User: The target is an NADPH-dependent FMN reductase-like domain-containing protein from Flammeovirga.

Target sequence: MKNGIILLGSSSSKGFTFQLSQLISKEFDYPIIDLKEKNILPFDYNFNNQNDDFIELFDEILKYDHIVFATPVYWYSMSGIMKTFFDRLTDGLILHKDKGRLLRGKSMSVISTGTDEDVVDYYFKPFKSSANYLGMKFKWEIYVSSKEGMRVTIEDLKEHIKEKS

Starting minibinder: GMSVDEQITEIIEKGFEVIEELKKYAPEDYEEVNEKVRKFKQALVELDFGDDEEPVLKKLKKTYEEMEKLLEKFKAEAAAQ

In silico complex, binder last:
């Protein structure tokens, strides 16, 4: 049985990144959490942000073996919403070490969208470095360009993900 | 009727179905079809920037209709063989 979850970090709950997330969700039975709908405050060195949604969200994602990050490419990087989530993983390394250690051995994957034919060569490196630091296995990354026409269809994406799973 | 959000969801589902059908009838490198498919996908990317949905819905409908018209053309040509 597949046991994964999708974290969507987009400025729109209905855009291209969300639509691709739904394809993964339907094919592999992965629930979607839309980060835009969560109150996640920026990282705070004094931890004055603990009354937000981050810890509940972190507890939820820890139930899964595979975490898929879905983000459009904004200014050559992940979305700000997604970056705020990644910054807050520090809470799981400092305040909640027992929870942070539960990421070890889990899998990470990334799907991103954009208007350019390709992403810059360093675009996925922050995800891969984060996975390595957290003790997670980085399984696959996919960039889907709006310029690909008919070449990349829904069925092509499903096959690609299935082969890499 | 349907809300803007519901109309967007519906037109996106229909659009991807038309794209899959076009792949069956049109050559992979057929530029007119690929141009219309790219326009539809580009409208979807505009939703990722989180701005006004009604102008994007208008673009989605227009690009969907253009793709559907091409699909009807190719299906009619295949049936005439």
């Amino acid at each position: 049985m597949k046991n994964g979850i999708i974290l969507l970090g987009s400025s729109s709950s209905k855009g291209f990144t969300f639509q691709l997330s739904q394809l993964i969700s339907k094919e592999f039975d992965y629930p979607i959490i839309d980060l835009k709908e969560k109150n996640i405050l920026p990282f705070d060195y004094n931890f004055n942000n603990q009354n937000d949604d981050f810890i509940e969200l972190f507890d939820e994602i820890l139930k899964y073996d595979h975490i898929v990050f879905a983000t459009p490419v904004y200014w050559y990087s992940m979305s700000g919403i997604m970056k705020t989530f990644f910054d807050r993983l520090t809470d799981g390394l400092i305040l909640h070490k027992d929870k942070g250690r539960l990421l070890r051995g889990k899998s990470m994957s990334v799907i991103s969208t954009g208007t350019d034919e390709d992403v810059v060569d360093y675009y996925f490196k922050p995800f891969k470095s984060s996975a390595n630091y957290l003790g997670m296995k980085f399984k696959w990354e996919i960039y889907v360009s709006s310029k690909e026409g008919m070449r990349v269809t829904i069925e092509d994406l499903k096959e690609h993900i299935k082969e890499k799973s | 009727g349907m809300s803007v959000d519901e109309q967007i969801t519906e037109i996106i589902e229909k659009g991807f179905e038309v794209i899959e059908e076009l792949k069956k009838y049109a050559p992979e490198d057929y530029e007119e079809v690929n141009e219309k498919v790219r326009k539809f996908k580009q409208a979807l990317v505009e939703l990722d920037f989180g701005d006004d949905e009604e102008p994007v819905l208008k673009k989605l409908k227009k690009t969907y209709e253009e793709m559907e018209k091409l699909l009807e053309k190719f299906k009619a040509e295949a049936a005439a063989q």

All structures and binding outcomes here are computed predictions, not measurements. What does Val33→Ile + Leu44→Tyr do to the binder?

Reply: Predicted affinity is lower, so the starting design remains the running best. In its second helix, Val33 rests on target Met150, while Leu44 lies against target Phe16 and shares a backbone hydrogen bond with it. The variant cannot be placed reliably on the target. Both swaps add bulk, so crowding is plausible, but either could be responsible.

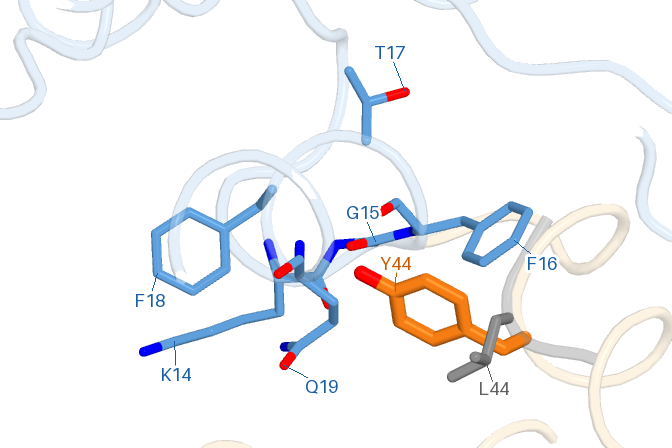
Leu44→Tyr laid onto the earlier pose near target Lys14 to Gln19, with the old side chain gray, the new one orange and target residues blue. The close-ups each come from a single predicted structure, whose polar contacts are dashed; the text counts only contacts that most of the models share.

User: What about Leu22→Glu + Gln42→Arg?

Reply: This pair also gives lower predicted affinity and is dropped. Leu22, in the first helix, only grazes target Met150, and Gln42, in the second, skims target Ser146 and Lys147. The variant's placement is too uncertain to read contacts from. Arginine near a lysine might be unfavorable, as might a charge replacing a hydrophobic helix residue.

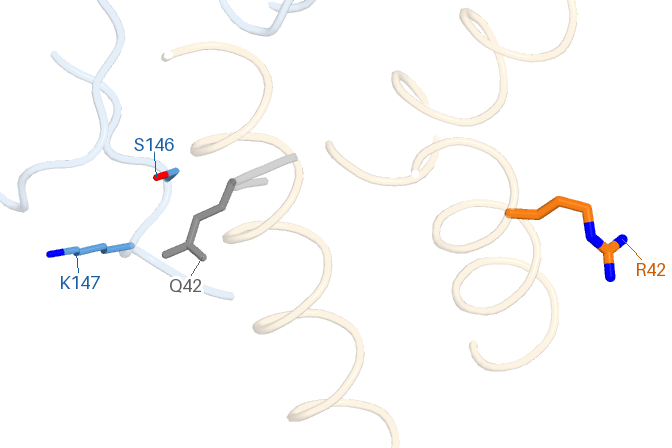
Gln42→Arg laid onto the earlier pose beside target Ser146 and Lys147.

User: And Glu28→Ile?

Reply: Predicted affinity is about the same, and the running best stands. From the loop between the first two helices, Glu28 brushes target Met150 and Arg151. Isoleucine settles against both, but the closer contact brings no clear benefit.

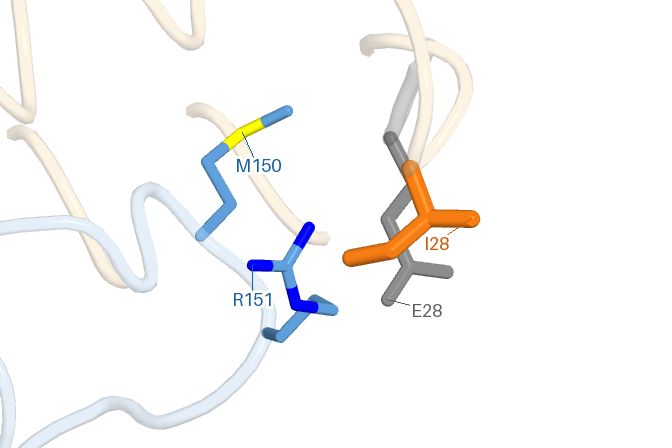
Glu28→Ile beside target Met150 and Arg151.

User: How does Leu44→Phe fare?

Reply: It lowers predicted affinity and is set aside. Leucine's fit against target Phe16 gives way to an uncertain binding arrangement, as in the variant containing Tyr44. This time the swap is alone, suggesting that the site accommodates leucine better than an aromatic ring.

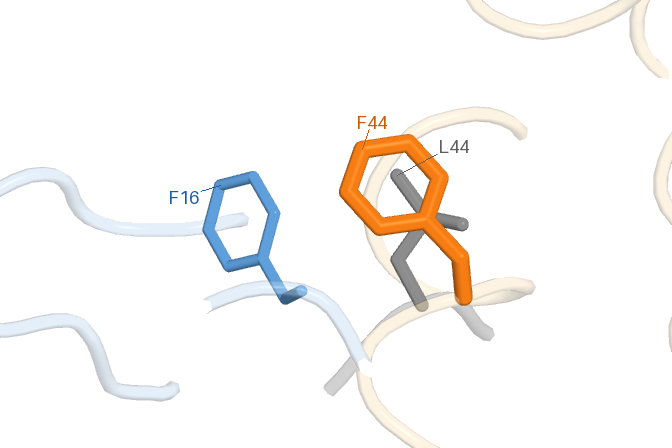
Leu44→Phe beside target Phe16.

User: What happens with Phe16→Met + Lys41→Tyr?

Reply: Predicted affinity is much higher, and this variant becomes the running best. In the second helix, Lys41 touches target Ser146 and hydrogen bonds to the backbone of Gly149 and Val152. Tyrosine instead lies against all of these and reaches target Phe16. In the first helix, the binder's own Phe16 contacts target Ile154, whereas methionine only grazes target Gln19.

Binder Lys23, Asn34 and Val37 also close in on target Met150, while Asp5 loses its packing on target Lys14 and Glu20 lets go of target Thr153. The broad tyrosine ring may fill its site better, though neither swap can take the credit alone.

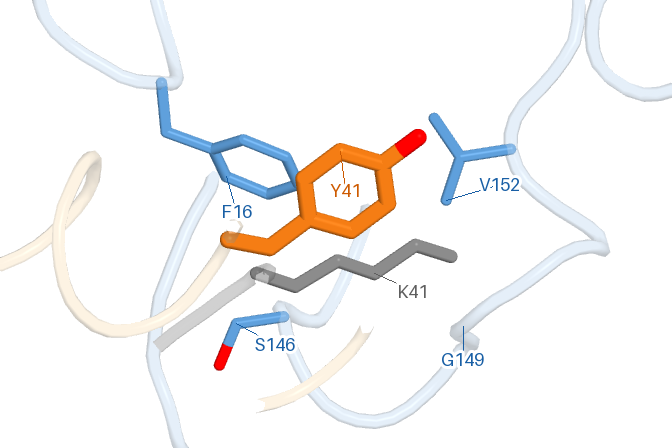
Lys41→Tyr among target Phe16, Ser146, Gly149 and Val152.

User: What does Ile19→Met + Leu47→Ala do?

Reply: The pair has far lower predicted affinity and is discarded. Position 19, in the first helix, skims target Met150 with either side chain. Leu47, in the second, covers target Gly15; alanine gives that up and makes a backbone hydrogen bond to target Ser12. Despite some new contacts elsewhere, binder Tyr41 leaves target Val152, and binder Gln42 and Asp48 lose hydrogen bonds to target Ser146 and Ser11, respectively. Removing leucine may unsettle the fit, but Met19 could contribute.

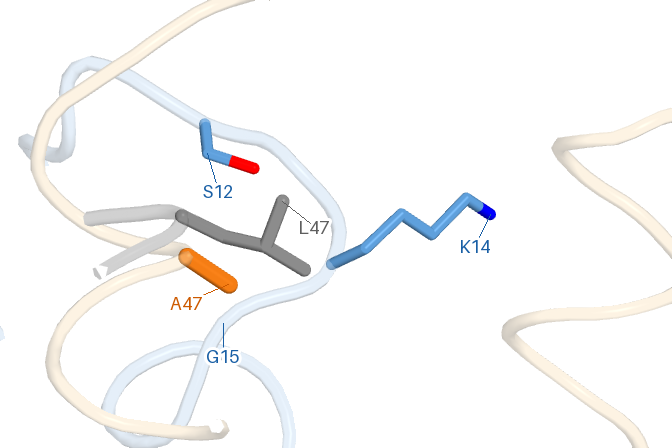
Leu47→Ala near target Ser12, Lys14 and Gly15.

User: And Glu28→Leu?

Reply: Predicted affinity is higher, so Leu28 joins the running best. The loop glutamate has no lasting target contact here, while leucine nestles against target Met150, a suitable nonpolar partner. Isoleucine reached that methionine without a gain, so leucine's shape or the intervening swaps may matter.

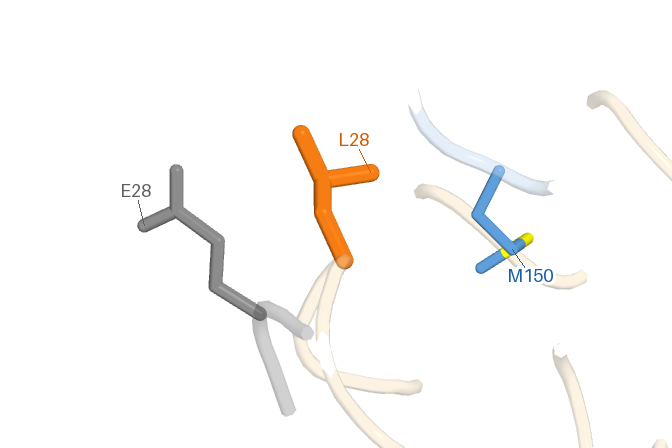
Glu28→Leu beside target Met150.

User: What comes of Asp5→Glu?

Reply: There is little change in predicted affinity, and Asp5 stays. Early in the first helix, it forms a salt bridge and a backbone hydrogen bond with target Lys14. The longer glutamate makes only glancing contact, and binder Thr9 loses its hydrogen bond to that lysine. These polar contacts appear to be dispensable.

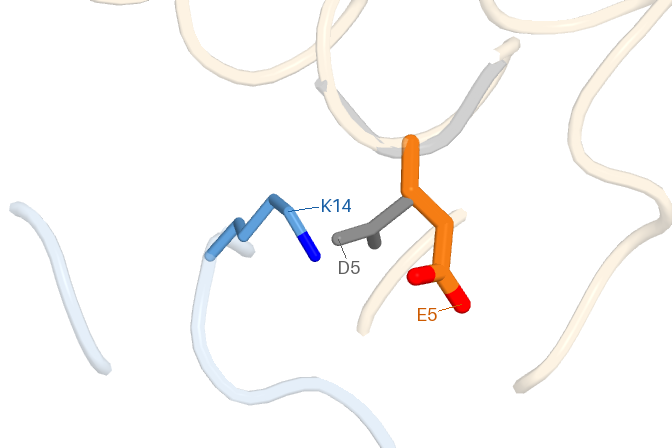
Asp5→Glu beside target Lys14.

User: How about Asn34→Gln + Phe49→Arg?

Reply: Predicted affinity holds roughly level, so neither second-helix swap is kept. Like Asn34, glutamine touches target Met150 and hydrogen bonds to its backbone, and it also reaches target Gly149. Phe49 rests on target Tyr74, whereas arginine merely brushes Tyr74 and Ser11. Both swaps may be tolerated, or a gain may offset a loss.

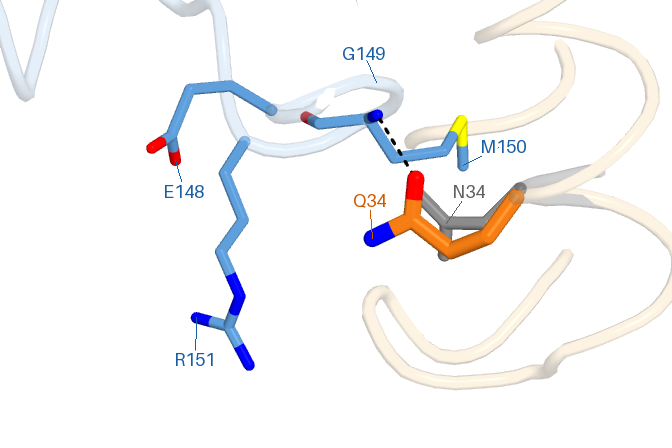
Asn34→Gln beside target Glu148 to Arg151.

User: What does Ile12→Val do?

Reply: It leaves predicted affinity about the same and is not adopted. Ile12, in the first helix, spans target Lys14 and Gln19, while the shorter valine reaches only Gln19. Binder Asp5 and Thr9 also lose hydrogen bonds to target Lys14, again suggesting slack around that lysine.

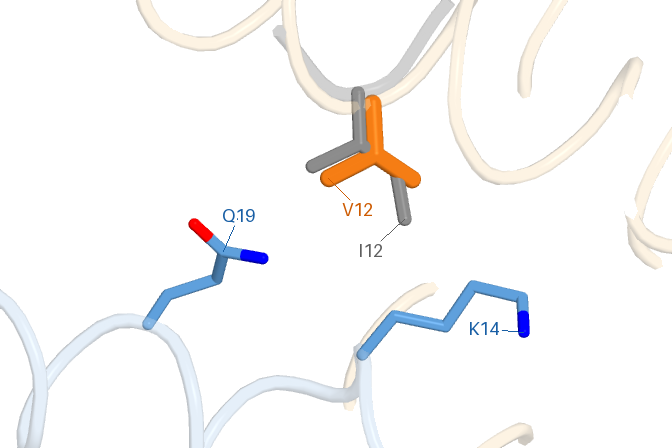
Ile12→Val near target Lys14 and Gln19.

User: And Val37→Ile?

Reply: Predicted affinity is lower, so Val37 stays. Both side chains sit against target Gly149 and Met150 from the second helix. With isoleucine, binder Ala26 gains contact with Met150 and Leu22 loses it, while Asp5 and Thr9 lose hydrogen bonds to target Lys14. The extra carbon may crowd a snug site, though the contacts do not settle the cause.

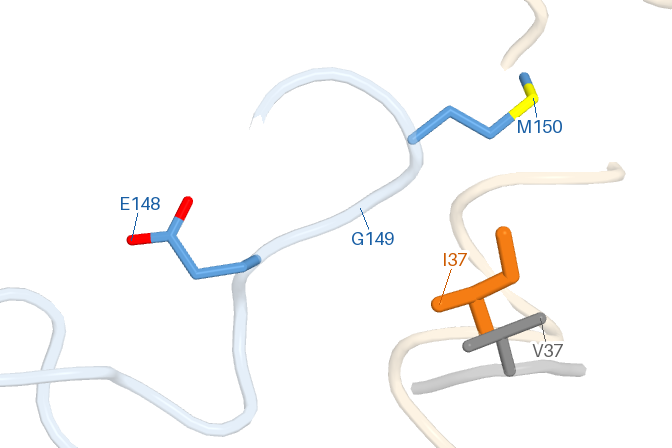
Val37→Ile beside target Glu148, Gly149 and Met150.

User: What is the effect of Asp48→Asn?

Reply: Much lower predicted affinity, and the swap is rejected. Late in the second helix, Asp48 hydrogen bonds to target Ser10 and Thr17 and to the backbone of Phe16 and Thr17. Asparagine keeps the bonds to that backbone and gains one to target Thr113, but loses those to the Ser10 and Thr17 side chains, along with the packing on Phe16. A pocket rich in hydroxyls and backbone NH groups suits an anion, so losing the charge is a likely cause.

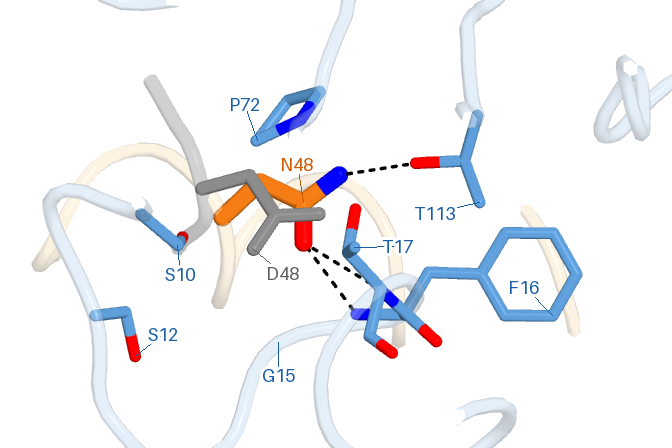
Asp48→Asn among target Ser10, Ser12, Gly15, Phe16, Thr17, Pro72 and Thr113.

User: How does Thr9→Trp fare?

Reply: Predicted affinity is essentially unchanged, as is the running best. In the first helix, threonine's hydrogen bond to target Lys14 gives way to tryptophan lying across target Ser13, Lys14 and Phe18. Binder Glu53 gains a salt bridge to Lys14, while Asp5 loses its backbone bond there and Leu22 leaves target Met150. Covering more surface brings no evident net gain.

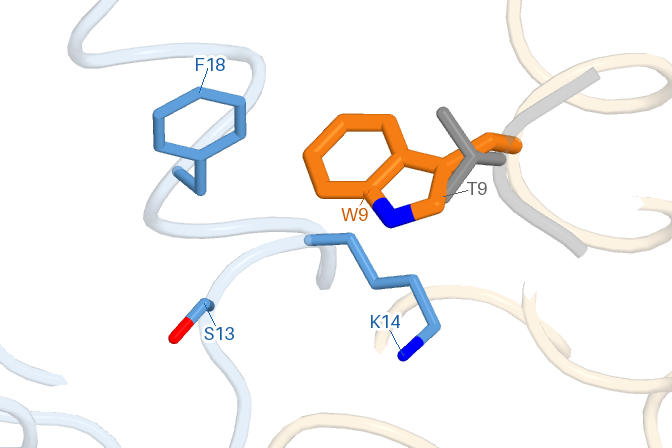
Thr9→Trp against target Ser13, Lys14 and Phe18.

User: What about Ile8→Thr?

Reply: This variant has higher predicted affinity and becomes the running best. Both residues touch target Lys14 from the first helix. Binder Glu53, in the third helix, gains a salt bridge to that lysine, while Leu22 leaves target Met150. A smaller, polar neighbor may suit the charged lysine, but the same bridge appeared with Trp9 without a gain, so it is not a full explanation.

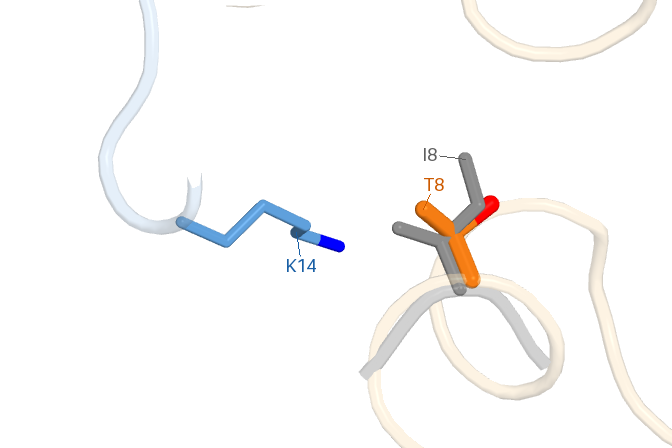
Ile8→Thr beside target Lys14.

User: And Arg38→Tyr?

Reply: Predicted affinity is far lower, so Arg38 is retained. From the second helix, arginine lies along target Lys147 and hydrogen bonds to its backbone. Tyrosine only grazes target Gly149, the binder shifts position, and its Leu28 comes off target Met150. Arginine's long, flexible hydrogen bond donor probably helps hold the binder in place.

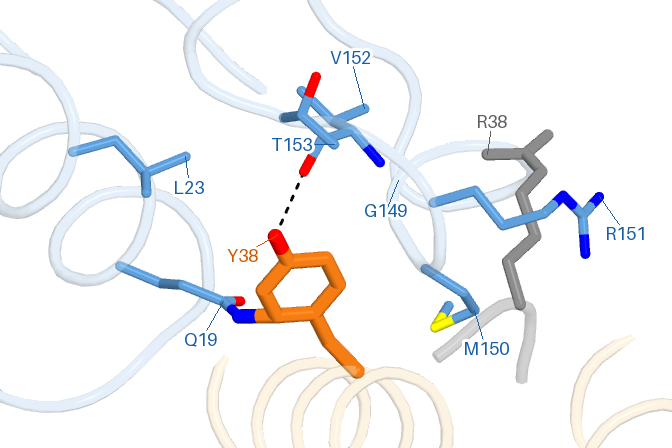
Arg38→Tyr, with the old binder laid onto the new pose, near target Gln19, Leu23 and Gly149 to Thr153.

User: What happens with Leu47→Arg?

Reply: It gives much lower predicted affinity and is not kept. Arginine preserves leucine's contacts with target Lys14 and Gly15 and adds hydrogen bonds to target Ser12. However, binder Asp5 and Thr8 lose contacts with Lys14, and Asp48 loses its backbone bond to target Ser11, as it did in the variant containing Ala47. Leucine's size and nonpolar character may help seat the neighboring aspartate, and a positive charge beside target Lys14 could add to the cost.

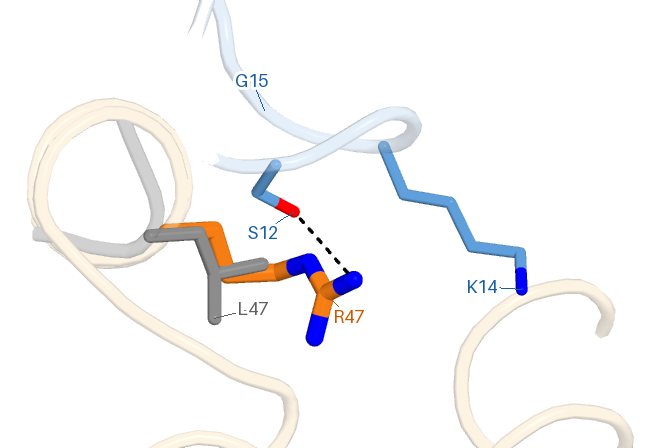
Leu47→Arg near target Ser12, Lys14 and Gly15.

User: Which design is best overall, and what does this target want from a binder?

Reply: The best carries Ile8→Thr + Phe16→Met + Glu28→Leu + Lys41→Tyr. Its predicted affinity is much higher than the starting design's, and its interface is modelled with confidence.

Final sequence: GMSVDEQTTEIIEKGMEVIEELKKYAPLDYEEVNEKVRKFYQALVELDFGDDEEPVLKKLKKTYEEMEKLLEKFKAEAAAQ

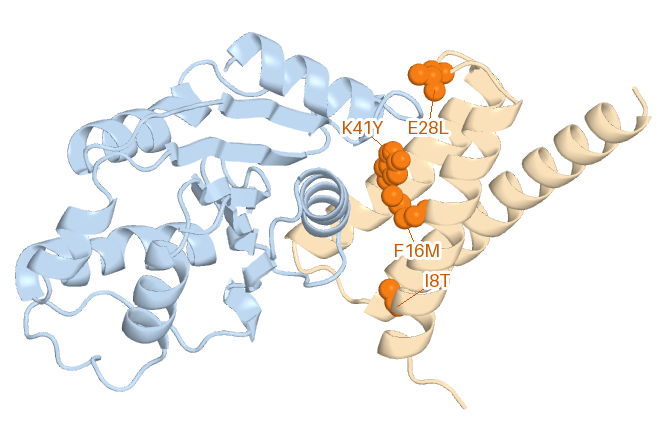
The final complex, with the target pale blue, the binder pale orange and side chains that differ from the start as orange spheres.

The predictions favor an interface carried mainly by the binder's second helix. They call for negatively charged Asp48 in the pocket of target Ser10, Phe16 and Thr17, supported by Leu47 over target Gly15 and Leu44 against target Phe16. Further along the target, they favor compact Val37 against Gly149 and Met150, Arg38 reaching the Lys147 backbone, and the loop's nonpolar Leu28 on Met150. Aromatic Tyr41, spanning target Phe16 and Val152, is favored together with binder Met16, their contributions unresolved.

Around target Lys14, small, polar Thr8 is preferred to isoleucine, while binder positions 5, 9 and 12 tolerate the swaps tried. The predictions argue against neutralizing Asp48, putting aromatic rings at 38 or 44, enlarging Val37, or placing arginine at 47, even though it adds hydrogen bonds.